# Editing a nanobody against profilin

The target is profilin from Mortierellaceae: MTWESQIDELTGTGKVLAAAFYGHKGDILATSPGVTVGPTEVEKLVAAFNDDSDAISNGLYLEGTKFQYINNKDGVLQARDKESKSGMVCVLTKQSILVGFCEDDRIDNCLEAVKKTGDSLRALGK

The starting nanobody, numbered sequentially along its chain: QVQLQESGGGLVQAGGSLRLSCAASGNISSVRGRGWYRQAPGKEREFVAAISPVGYTNYADSVKGRFTISRDNAKNTVYLQMNSLKPEDTAVYYCASNLFRYWGQGTQVTVSS

All structures and effects described here are computed predictions, and no binding has been measured.

## 1. V54L and L99V

The predicted effect of V54L with L99V is strongly unfavorable for binding. In the starting design, V54 in CDR2 rests on target G64, and L99 in CDR3 packs against target A18 and F101. The variant has no reliable pose. Leucine may crowd the first site, or valine may fall short of the second.

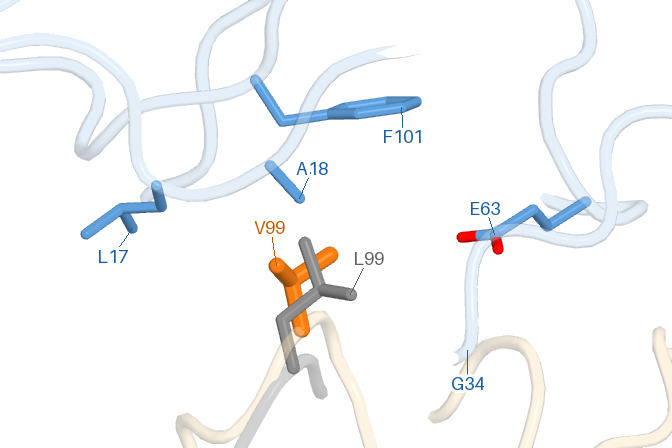
L99V near target A18 and F101, with the old side chain gray, the new one orange and target residues blue. These views use one predicted model apiece and draw its polar contacts as dashes; the text goes by what most predictions agree on, which may be fewer bonds.

## 2. S30L and N58A

On this prediction, S30L with N58A would weaken binding. S30 in CDR1 lies against target E83, while N58 in CDR2 grazes target T31, S32, G34 and V35. Both edits replace polar groups with hydrocarbon, perhaps a poor match for these polar surroundings, but the new pose is too uncertain to tell.

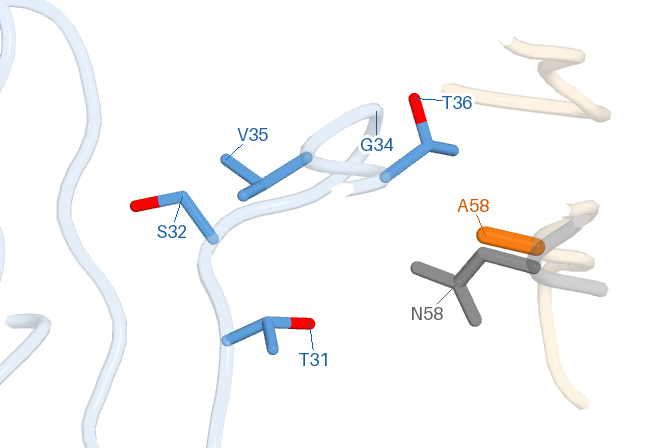
N58A beside target T31, S32, G34 and V35.

## 3. R32K and R101E

In the model, R32K with R101E renders the binder much less sticky. R32 in CDR1 forms a salt bridge with target E63, hydrogen-bonds to S86 and packs on T65, F67 and S84. R101 in CDR3 lies against target K85 despite their shared positive charge. Reversing that charge looks attractive, yet the variant cannot be placed confidently, and either edit could be responsible.

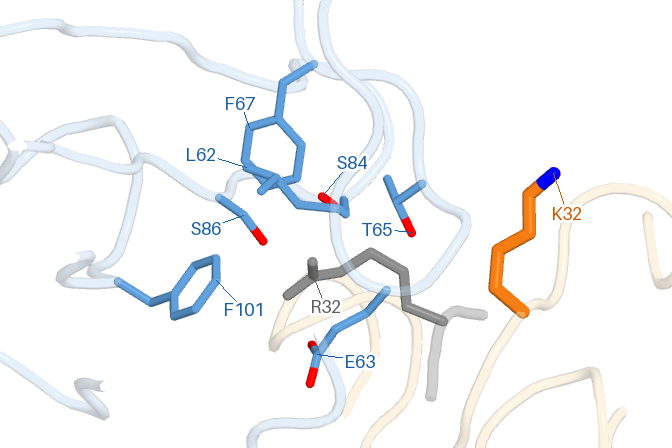
R32K among target E63, T65, F67, S84 and S86.

## 4. N58K

For N58K alone, the computed effect on binding is unfavorable. Lysine puts a longer, charged side chain where asparagine only brushes the target between T31 and V35. No dependable pose emerges, so the contacts offer no explanation.

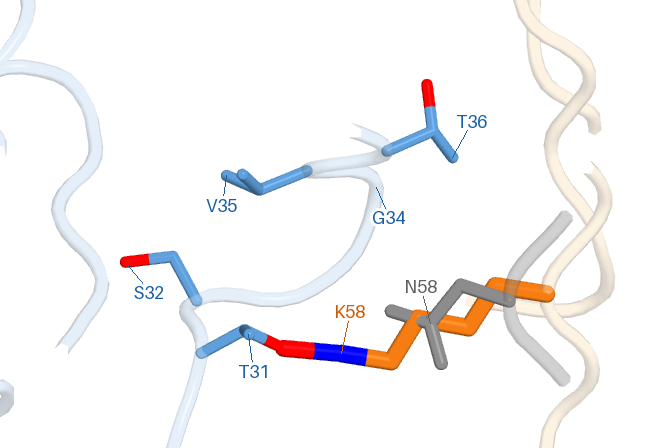
N58K alongside target T31, S32, G34 and V35.

## 5. R32S and Y56K

R32S with Y56K is predicted to make binding much weaker. Serine is probably too short to reproduce the salt bridge between binder R32 and target E63. In CDR2, lysine removes the ring that Y56 lays across target T36, G38 and P39. Either loss could account for the unresolved pose.

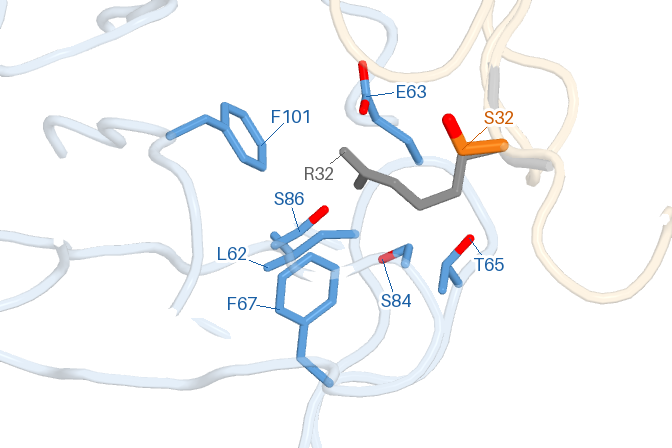
R32S near target E63, T65 and S86, with the variant laid onto the earlier design's pose.

## 6. R32W and S52R

R32W with S52R leaves the modelled binder far less sticky. Tryptophan is bulky and cannot pair a charge with target E63. Arginine at CDR2 position 52, where serine touches E63, might seem a substitute, but the variant settles into no convincing pose. The starting design remains the working design.

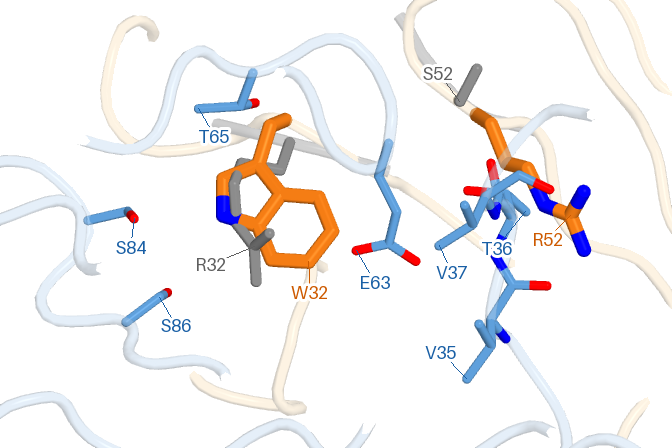
R32W and S52R around target T36, E63 and S86, with the variant superimposed on the earlier design's pose.

## 7. R101G

The expected effect of R101G on binding is strongly unfavorable. Glycine removes the like charge beside target K85, but also the side chain that packs against it, and the pose becomes uncertain. That packing may matter more than the repulsion, or glycine may make CDR3 too flexible.

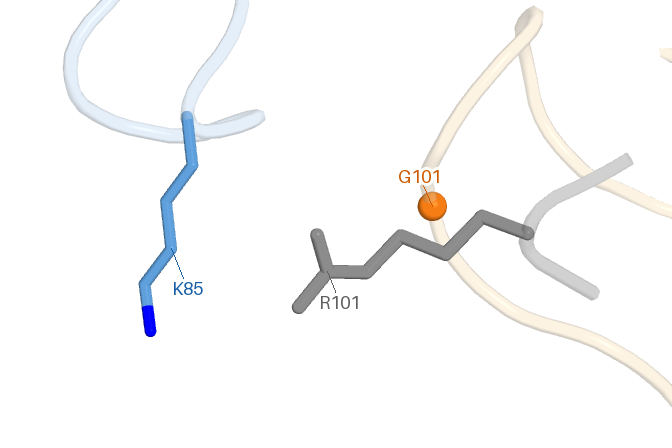
R101G next to target K85.

## 8. P53T

On this prediction, P53T would strengthen binding. P53 in CDR2 hardly reaches target E63. T53 makes a backbone-to-backbone hydrogen bond with E63 and also bonds to the backbone of target E63 and G64. Threonine supplies a backbone NH and a hydroxyl, both absent from proline, which plausibly suits this exposed loop. Binder N58 also gains a hydrogen bond to the backbone of target V35. The working design now carries P53T.

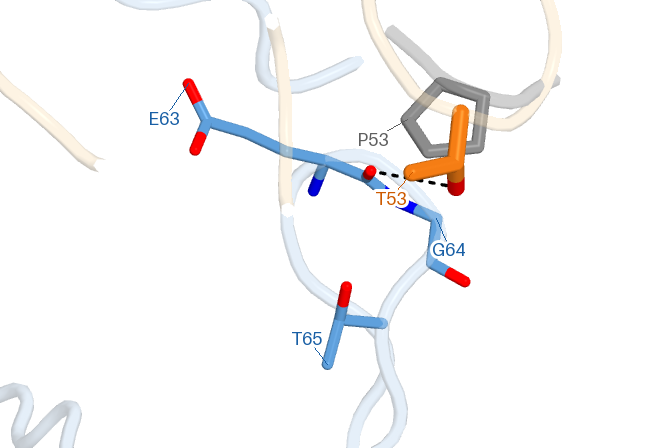
P53T beside target E63, G64 and T65.

## 9. A50V and S52T

A50V with S52T makes the binder much less sticky in the calculation. These small CDR2 residues sit against target G34 and E63, respectively. Both replacements branch close to the backbone and may crowd a close fit, although without a trustworthy pose this remains a guess.

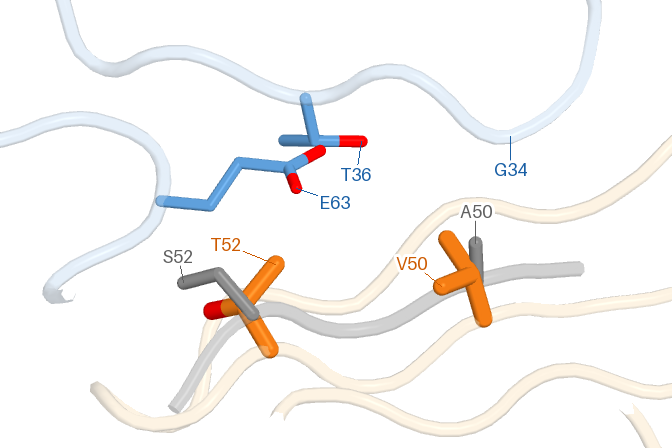
A50V and S52T facing target G34, T36 and E63.

## 10. R101M

The predicted effect of R101M is about neutral for binding. In the working design, R101 lies against target K85 and forms a salt bridge with E103. Methionine gives up both the repulsion and the salt bridge while packing on target L17, K85 and E103. Binder L99 gains contact with target G34 and V35, and binder S30 leaves target E83. Set beside R101G, this suggests that a long side chain matters more here than positive charge. The edit is not kept.

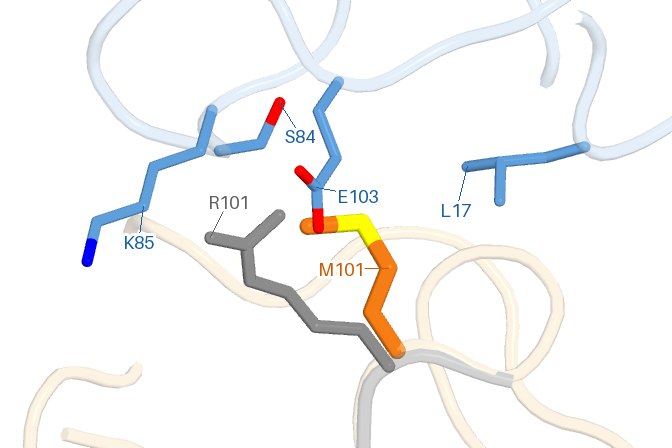
R101M among target L17, K85 and E103.

## 11. R32K

By this prediction, R32K alone would weaken binding. Lysine packs on target T65 and S84 but loses the salt bridge to E63, the hydrogen bond to S86 and the contact with F67. Charge alone is evidently insufficient: arginine's longer reach and flat, hydrogen-bonding guanidinium group probably let it engage E63 and S86 together.

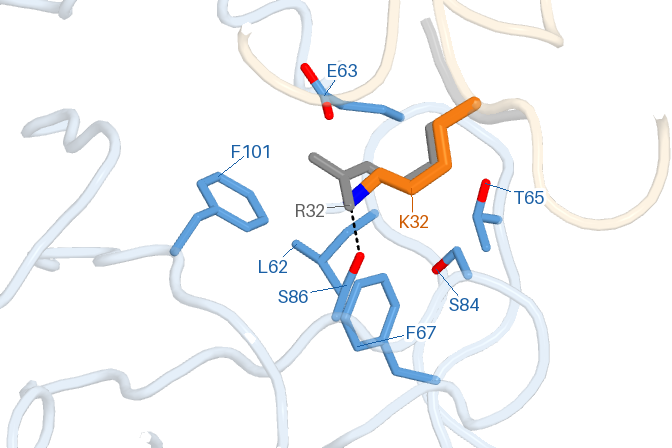
R32K with target E63, T65, F67, S84 and S86.

## 12. S52N, F100I and R101M

Together, S52N, F100I and R101M render the modelled binder far stickier. Where S52 only touches target E63, N52 also packs on target T36 and hydrogen-bonds to its backbone. In CDR3, F100 skims target L17 and P33, whereas I100 packs against L17, a good hydrophobic match. M101 again meets target L17, K85 and E103.

Elsewhere, binder N98 bonds to the backbone of target S84, and L99 reaches target V35. Binder S30 and Y56 lose contact with target E83 and P39, respectively, and T53 loses its backbone-to-backbone bond. Since R101M alone is about neutral, the gain probably involves one or both of the other edits. All three enter the working design.

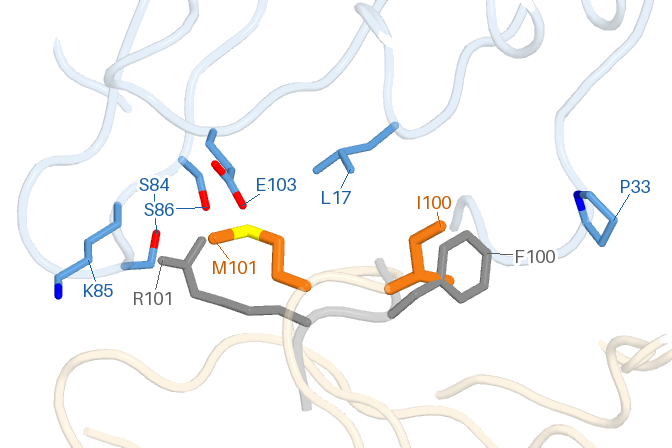
F100I and R101M near target L17, P33, K85 and E103.

## 13. N52S and T53V

For N52S with T53V, the computed effect is strongly unfavorable for binding. Serine keeps the contact with target E63 but loses T36. Valine resembles threonine in shape but lacks its hydroxyl, so packing on target G64 replaces the hydrogen bonds to the E63 and G64 backbone. Binder R32 also leaves target F67. The lost hydrogen bonds are a likely cause, though the two edits cannot be separated.

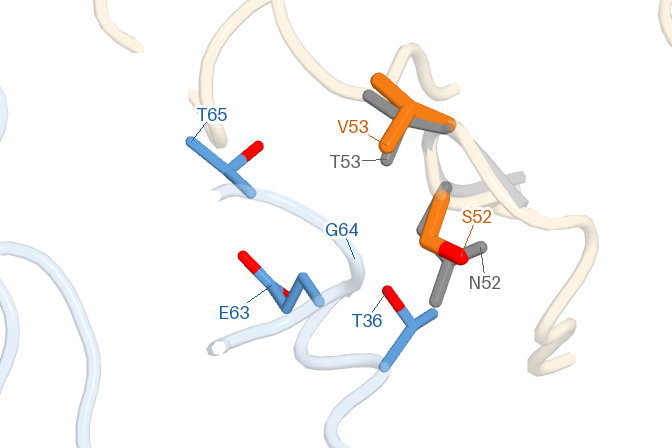
N52S and T53V beside target T36, E63 and G64.

## 14. S29H and N98L

The prediction is that S29H with N98L would make binding much weaker. S29 in CDR1 touches target E83, and N98 in CDR3 hydrogen-bonds to the backbone of target S84. Histidine adds bulk, and leucine's side chain cannot hydrogen-bond. Either might disturb the fit against this short target helix, but no clear pose is available to check.

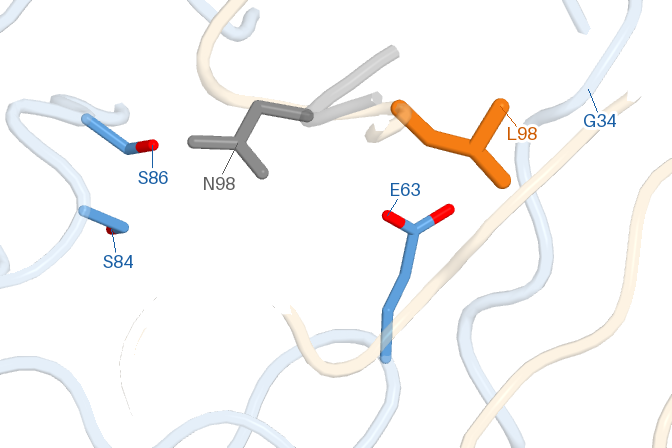
N98L near target E63, S84 and S86.

## 15. N58Y and Y102A

In the model, N58Y with Y102A leaves the binder far less sticky. Y58 packs on target I28 and T31, replacing asparagine's hydrogen bond to the V35 backbone. In CDR3, Y102 only grazes target K85, and alanine makes no lasting contact. Binder Y56 regains target P39, but R32 and N98 both lose target S84. The new packing apparently fails to repay these losses.

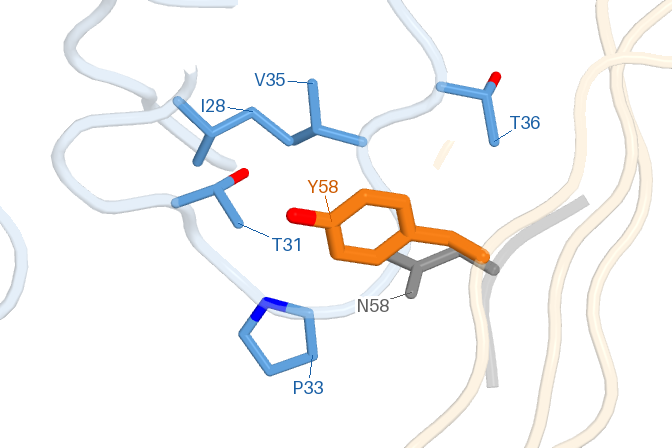
N58Y near target I28, T31 and V35.

## 16. R34M and N58K

The predicted effect of R34M with N58K is favorable for binding. Binder position 34, in CDR1, makes no steady target contact with either side chain. K58 keeps a hydrogen bond to the target V35 backbone, adds bonds to T31 and the P33 backbone, and packs on P33. Its flexible chain and terminal amine seem suited to these oxygen atoms. Binder T53 gains a bond to target T65, while R32, A50 and M101 lose contact with target F67, G34 and K85, respectively.

N58K alone is unfavorable in variant 4, so its apparent value here may depend on R34M or on the edits adopted since. Both edits are kept.

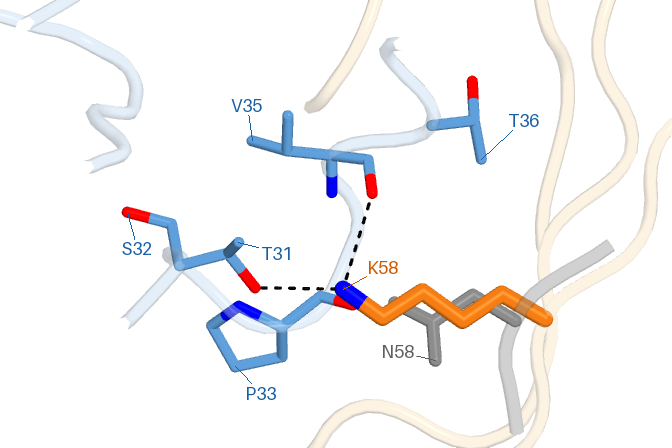
N58K with target T31, P33 and V35.

## What the predictions favor

The best design carries R34M, S52N, P53T, N58K, F100I and R101M. It has a confidently modelled interface and is predicted to bind far better than the start.

Its sequence is: QVQLQESGGGLVQAGGSLRLSCAASGNISSVRGMGWYRQAPGKEREFVAAINTVGYTKYADSVKGRFTISRDNAKNTVYLQMNSLKPEDTAVYYCASNLIMYWGQGTQVTVSS

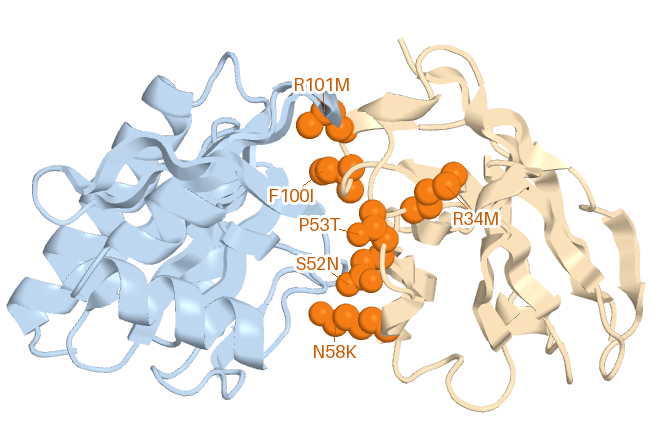
The final complex, with the target pale blue, the binder pale orange and side chains that differ from the start as orange spheres.

The predictions favor arginine at binder position 32, linking target E63 and S86; even lysine falls short. In CDR2 they favor hydrogen-bonding side chains: asparagine at 52 for target T36, threonine at 53 for the E63 to T65 stretch and, in this final setting, lysine at 58 for T31, P33 and V35. Binder S29 and N98 add polar contacts at target E83 and S84.

Packing completes the interface. Binder F47 covers target P33 and G34, V54 meets G64, and Y56 meets T36. In CDR3, aliphatic L99 fits target A18, V35 and F101, I100 fits L17, and position 101 suits a long side chain such as methionine.

The clearest edits to avoid are replacing R32 and reducing position 101 to glycine. With less certainty, because the evidence comes from paired edits, the predictions also discourage enlarging A50 or V54, shortening L99, and trading hydrogen-bonding side chains at 53, 58 or 98 for hydrophobic ones.